The target is a disulfide oxidoreductase from Bacillales.

Target sequence: MSQTIIEVYGAEQLCASCVNLPSSTETYDWIQAAIGRTFETEDIAFSYVDIHKPLKEAERSFAQRILNDEYYYPVVLVNGKVVGEGNPRLKSIYKALEDAGIERIRDDRR

Starting minibinder: SEEEKKKIAKEVLEKEALKAYKKAKEVKDKEKRLLMYEGISKVLSDKEGIPEVIAFAEEFGLEELIKILEEIAKKLKEKLN

The two are predicted to dock like this:
Amino acid sequence: MSQTIIEVYGAEQLCASCVNLPSSTETYDWIQAAIGRTFETEDIAFSYVDIHKPLKEAERSFAQRILNDEYYYPVVLVNGKVVGEGNPRLKSIYKALEDAGIERIRDDRR
Amino acid sequence: SEEEKKKIAKEVLEKEALKAYKKAKEVKDKEKRLLMYEGISKVLSDKEGIPEVIAFAEEFGLEELIKILEEIAKKLKEKLN
């Protein structure tokens, strides 16, 4: 019944300090691919939020915090908890997924 | 001395990862570019992952990433001697 929610908040414009880093949408894309190869994803929902076009009240509140420079986009959240910003690290994301009870894919399967 | 080695390795990895991201951004094939981003993030997470990330790069045919990783391993060996 419960799902683990992974959100990436980002923007099209690259920030000056991260010009050589992946864009926000590329960050969203590679994180999904990496998680899909590593974890069972039946209980994971992925969402991308453009900080300039939030659709929900909760999204507007957090997007405003990023616009107020509290975080460095792209920002990755697992169940509402920030686990990475700017150049998110897989180790932090994977730990949050494990803490949420998401199982890794077994190597002995085809 | 082990704490000093870990600090040196972290500094080398962070510096080389920035160069690696710059090179990856130049890769036109989006699927390969995204796999390179994943590989670089794996290296940044733990230096013990370099052989694992080389195996990952070999599996997906990421020859440029293999060259990058071999250069990083060489620099780590030089700095940690």

Every structure and outcome here is a computer model's view of the interface, and none was measured in a lab.

What's the binding verdict on the binder mutations L18V and L35Y? L18, on helix 1, only grazes the target's L21, and L35, on helix 2, only grazes its R37. The prediction is unfavorable: much weaker binding. V18 now rests against target N20 and Y35 against target R37, so the contacts don't explain the loss. The starting design remains the reference, the best so far, on which the next step builds.

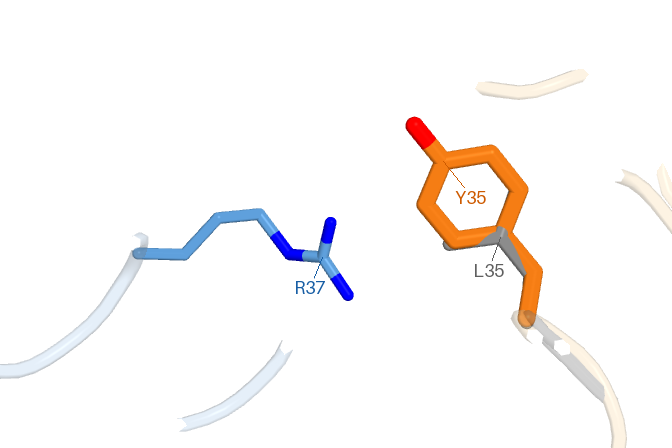
L35Y beside target R37, with the old side chain gray, the new one orange and the target blue. Throughout, dashed lines are the polar contacts of just the one model drawn; the text counts only contacts that most of the models share.

Is the E38Q variant a stronger binder than the reference? E38, on helix 2, lies against the target's A34 and forms a salt bridge with its R37. No, it is predicted to be far weaker, and we discard it. The model can no longer place the binder with confidence. Glutamine keeps roughly the shape of glutamate but lacks its charge, which suggests that the attraction to the arginine is what matters.

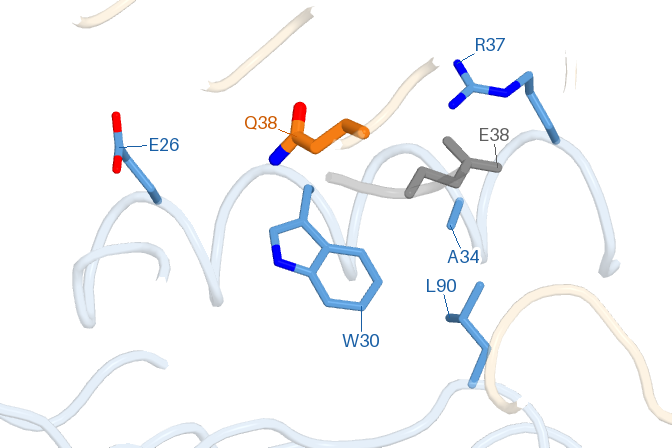
E38Q overlaid on the reference pose, near target W30, A34 and R37.

Would you expect L44R to loosen the binder's hold? L44, on helix 2, leans on target R89 and hydrogen-bonds to it through its own backbone. No, the modelled hold tightens, and L44R enters the reference. R44 keeps both interactions and also reaches target N87, packing against it and bonding to its backbone. Elsewhere, binder E14 gains a salt bridge to target R89 and binder F56 meets target R37, while binder L34 loses touch with target W30. The gains apparently outweigh the cost of bringing two arginines close together.

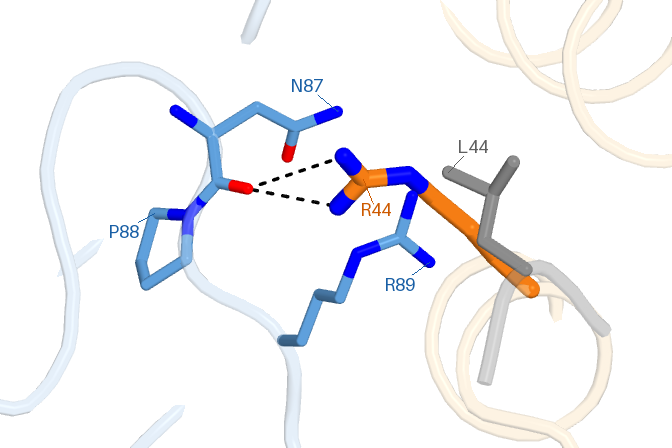
L44R beside target N87, P88 and R89.

If you tried Y21N with Y37L, what would you anticipate? Y21, on helix 1, covers the target's L21, P22 and N87, while Y37, on helix 2, sits against its P22, E26 and W30 and hydrogen-bonds to that glutamate. The computed result is a steep decline, so both tyrosines stay. No reliable binding arrangement emerges. The two rings share target P22, and smaller side chains probably cannot replace their broad surfaces, though this step cannot apportion the loss between them.

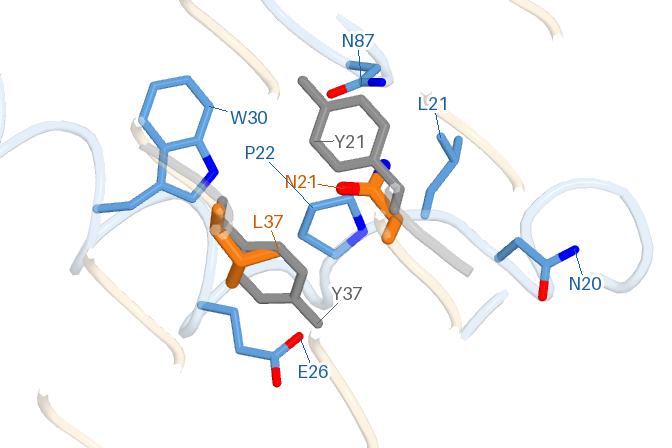
Y21N and Y37L among target L21, P22, E26, W30 and N87.

What's the verdict on K42L with R44N, both on helix 2? K42 sits near a like charge, target R110, and R44 engages target N87 and R89. It is unfavorable, with much weaker predicted binding, and the reference stands. L42 finds target L90, but N44 hardly reaches N87 or R89. Among other shifts, binder L34 trades target E26 for W30, and binder F56 leaves target R37. Asparagine may be too short to do the arginine's job, although K42L could share the blame.

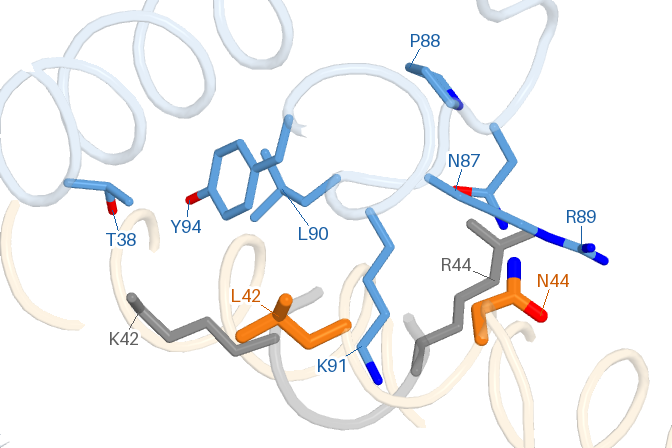
R44N and K42L near target N87, R89, L90 and K91.

Does combining E14I and E38R give a stronger binder than the reference? E14, on helix 1, pairs with target R89, while E38 pairs with target R37 and also touches its A33 and A34. No, the variant is modelled as far weaker and is set aside. Its position on the target becomes uncertain. Both acids are gone, and a positive charge replaces the partner of target R37, so lost attraction and added repulsion are plausible causes.

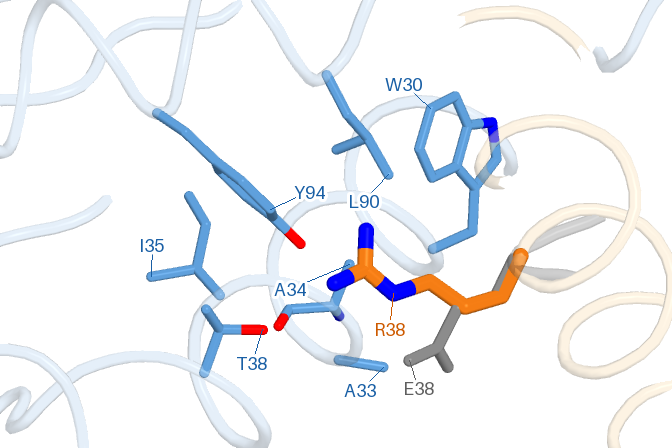
E38R overlaid on the reference pose, near target W30, A33 and A34.

Would you expect K10E with K30Y to loosen the hold? K10, on helix 1, has no lasting contact with the target, and K30, on helix 2, forms a salt bridge with target D29. No, the predicted hold tightens, and both mutations are carried forward. Y30 hydrogen-bonds to D29 and lays its ring against target E26, while E10 stays out of the interface. The added packing may be the benefit, but an indirect effect of the charge reversal at position 10 cannot be excluded.

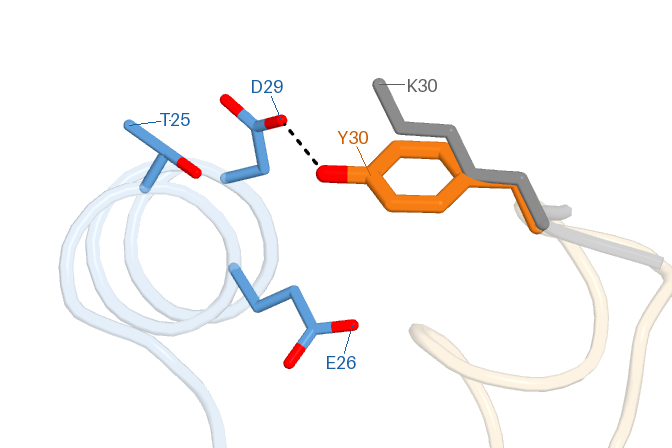
K30Y beside target T25, E26 and D29.

What would you anticipate from L34D? This helix 2 leucine nestles against the target's E26 and D29. Predicted binding declines sharply, so the leucine stays. The model finds no convincing placement for the variant. An aspartate here would face two acidic side chains, and repulsion, along with the loss of leucine's nonpolar surface, is the likely reason.

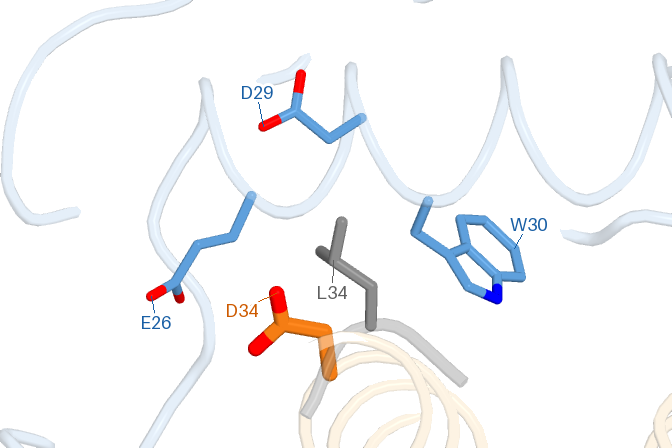
L34D beside target E26, D29 and W30.

What's the binding verdict on S45D with E64L? S45, on helix 2, rests against target K91, and E64, on helix 4, makes no consistent target contact. It is favorable: predicted binding is stronger, and both join the reference. D45 forms a salt bridge with target R89 and bonds to the backbone of K91 while still packing against that lysine. L64 remains off the interface, and binder F60 eases away from target R37. An acid suits this basic stretch of the target, making S45D the likelier contributor, though neither mutation is tested alone.

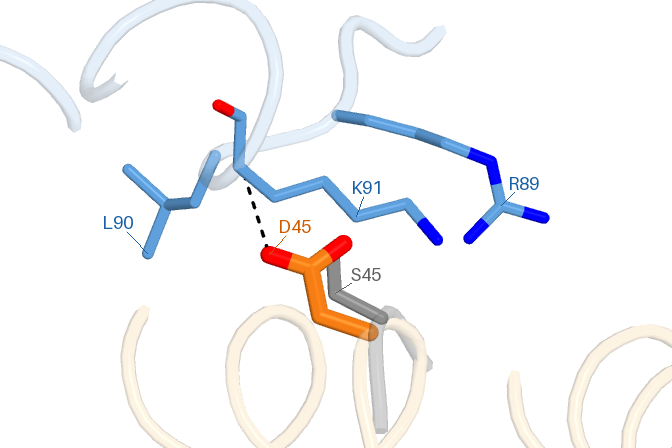
S45D beside target R89, L90 and K91.

Is the Y30R variant a stronger binder than the reference? Y30 lies on target E26 and hydrogen-bonds to target D29. No, the two are predicted to be about equivalent, and we keep the tyrosine. R30 forms salt bridges with both acids, but binder K25 loses its salt bridge to E26, binder Y37 loses its hydrogen bond to it, and binder L34 slips off target W30. The arginine seems to compete for a glutamate that already has partners, so gains and losses may cancel.

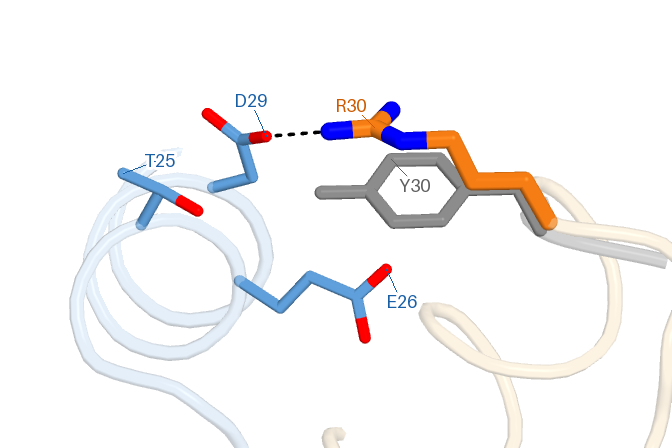
Y30R beside target T25, E26 and D29.

Would you expect Y37F with F60Y to loosen the hold? Y37 contacts target P22, E26 and W30, with a hydrogen bond to E26, while F60, on helix 3, just brushes target R37. No, the computed hold is essentially unchanged, and so is the reference. F37 keeps the packing without the hydrogen bond, and Y60 gains a hydrogen bond to target R37. Either the two changes offset each other, or neither matters much.

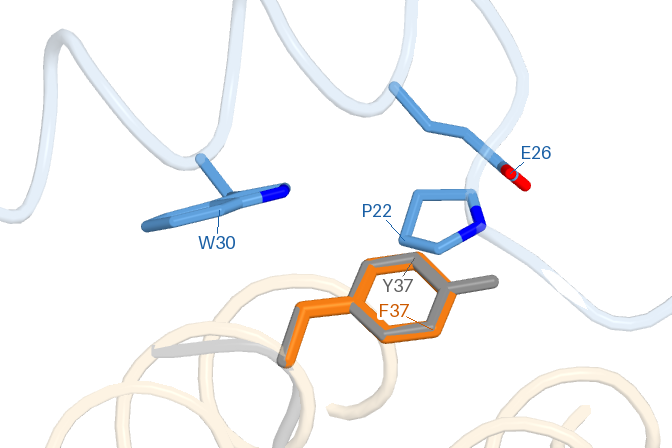
Y37F among target P22, E26 and W30.

If you tried D45W, what outcome would you anticipate? D45 pairs with target R89 and both touches and hydrogen-bonds to target K91. The model predicts a decline, and the aspartate is retained. W45 lies against R89 but gives up the salt bridge and the K91 contacts, and binder E14 also loses its bridge to R89. New contacts from binder Y21 to target N87 and binder K42 to target L90 evidently don't compensate. Charge appears to serve this spot better than bulk.

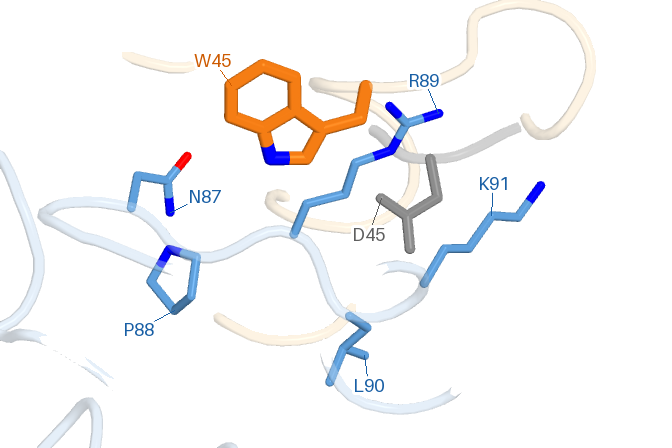
D45W near target N87, R89, L90 and K91.

What's the verdict on E38L with F60V? E38 touches target A34 and forms its salt bridge with target R37, which F60 only skims. It is unfavorable, with far weaker binding expected, and neither mutation is kept. The binder has no well-defined position on the target. F60V may contribute, but the result fits the glutamine and arginine variants at position 38, which also remove the negative charge and fare badly.

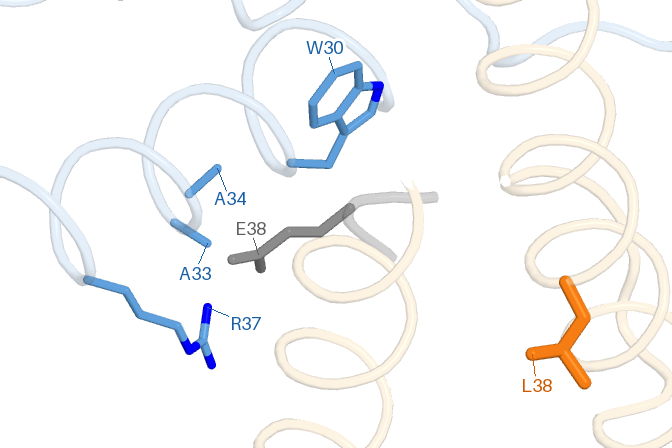
E38L overlaid on the reference pose, near target A33, A34 and R37.

Is a variant with K22M and R44Y stronger than the reference? K22, on helix 1, leans on target N20, while R44 packs and hydrogen-bonds along target N87 and R89. No, it is computed to be much weaker, and the reference holds. M22 still meets N20, but Y44 retains only the packing on R89, and binder E14 loses its salt bridge there. This points toward position 44 without isolating it: as with asparagine, the bond to the backbone of target N87 disappears.

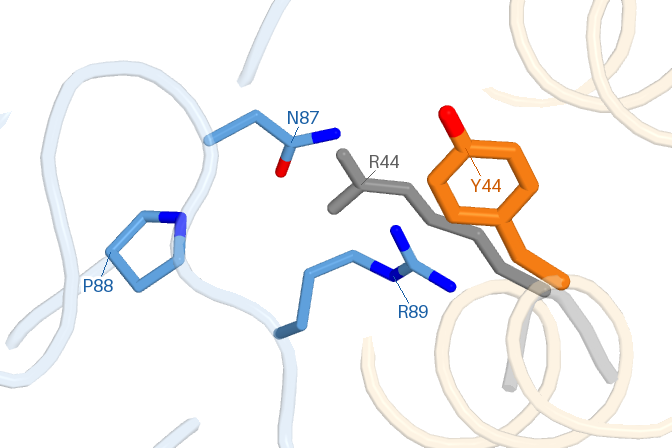
R44Y beside target N87, P88 and R89.

Would you expect Y21E with L35E to loosen the hold? Y21 spreads over target L21, P22 and N87, and L35 scarcely reaches target R37. Yes, the predicted hold loosens greatly, and the pair is dropped. The model cannot settle on how this variant docks. Putting a charge where a ring covered leucine and proline is probably costly, though L35E may play a part too.

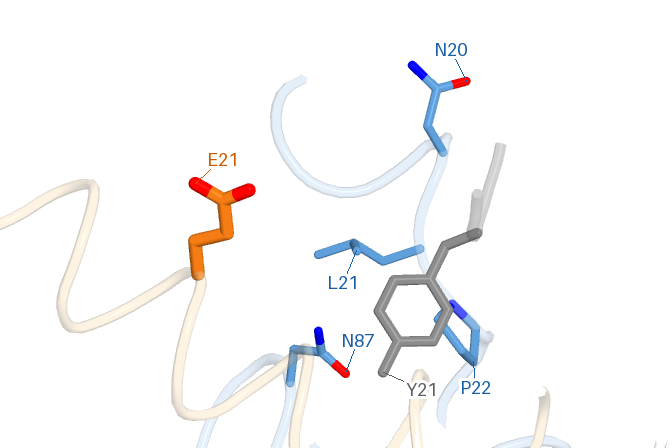
Y21E overlaid on the reference pose, near target L21, P22 and N87.

What would you anticipate from Y37F alone? The tyrosine sits against target P22, E26 and W30 and offers its hydroxyl to E26. Predicted binding shows essentially no change, and the reference stays. F37 preserves the packing and loses the hydrogen bond, this time with no second mutation to compensate. The hydroxyl therefore seems dispensable as long as the ring remains.

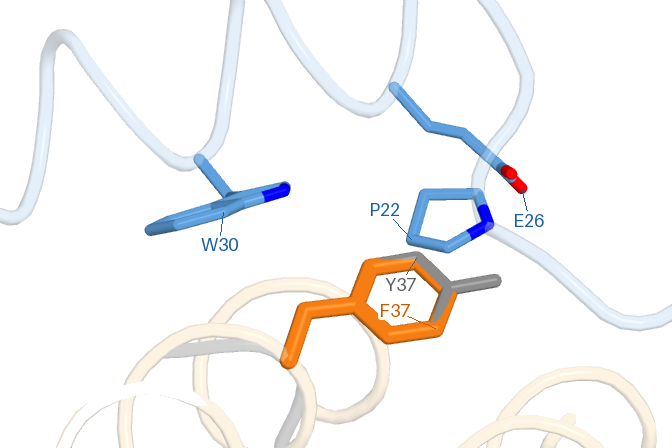
Y37F as a single mutation, beside target P22, E26 and W30.

The best design overall carries K10E, K30Y, L44R, S45D and E64L. It is predicted to bind far better than the starting design, and its interface is modelled with confidence.

Final sequence: SEEEKKKIAEEVLEKEALKAYKKAKEVKDYEKRLLMYEGISKVRDDKEGIPEVIAFAEEFGLELLIKILEEIAKKLKEKLN

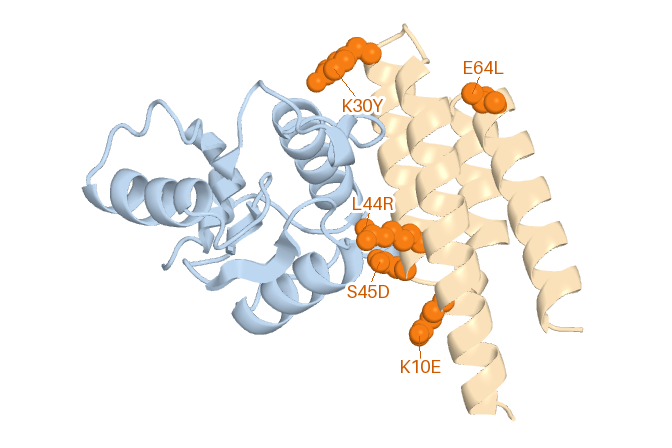
The whole final complex, with the target pale blue, the binder pale orange and the side chains that differ from the start as orange spheres.

So what does this target want from a binder? The predictions favor an interface carried mainly by helix 2, with chemistry that changes along its length. Facing the target's acidic E26 and D29, they favor leucine at binder position 34 and accept tyrosine or arginine at 30. Around target P22 and W30, they favor aromatic rings at binder positions 21 and 37, with phenylalanine as good as tyrosine at 37, although the case against removing the rings rests on paired mutations.

Opposite target R37, the predictions strongly favor glutamate at binder position 38. Along the target's stretch from N87 to K91, they favor arginine at 44, which reaches the backbone of N87, and aspartate at 45, which joins binder E14 in pairing with target R89. They count against an acid at 34, losing the negative charge at 38, tryptophan at 45 and, less certainly, asparagine or tyrosine at 44. A new contact appears to help only when it costs less than it adds, so always check what the neighboring residues give up.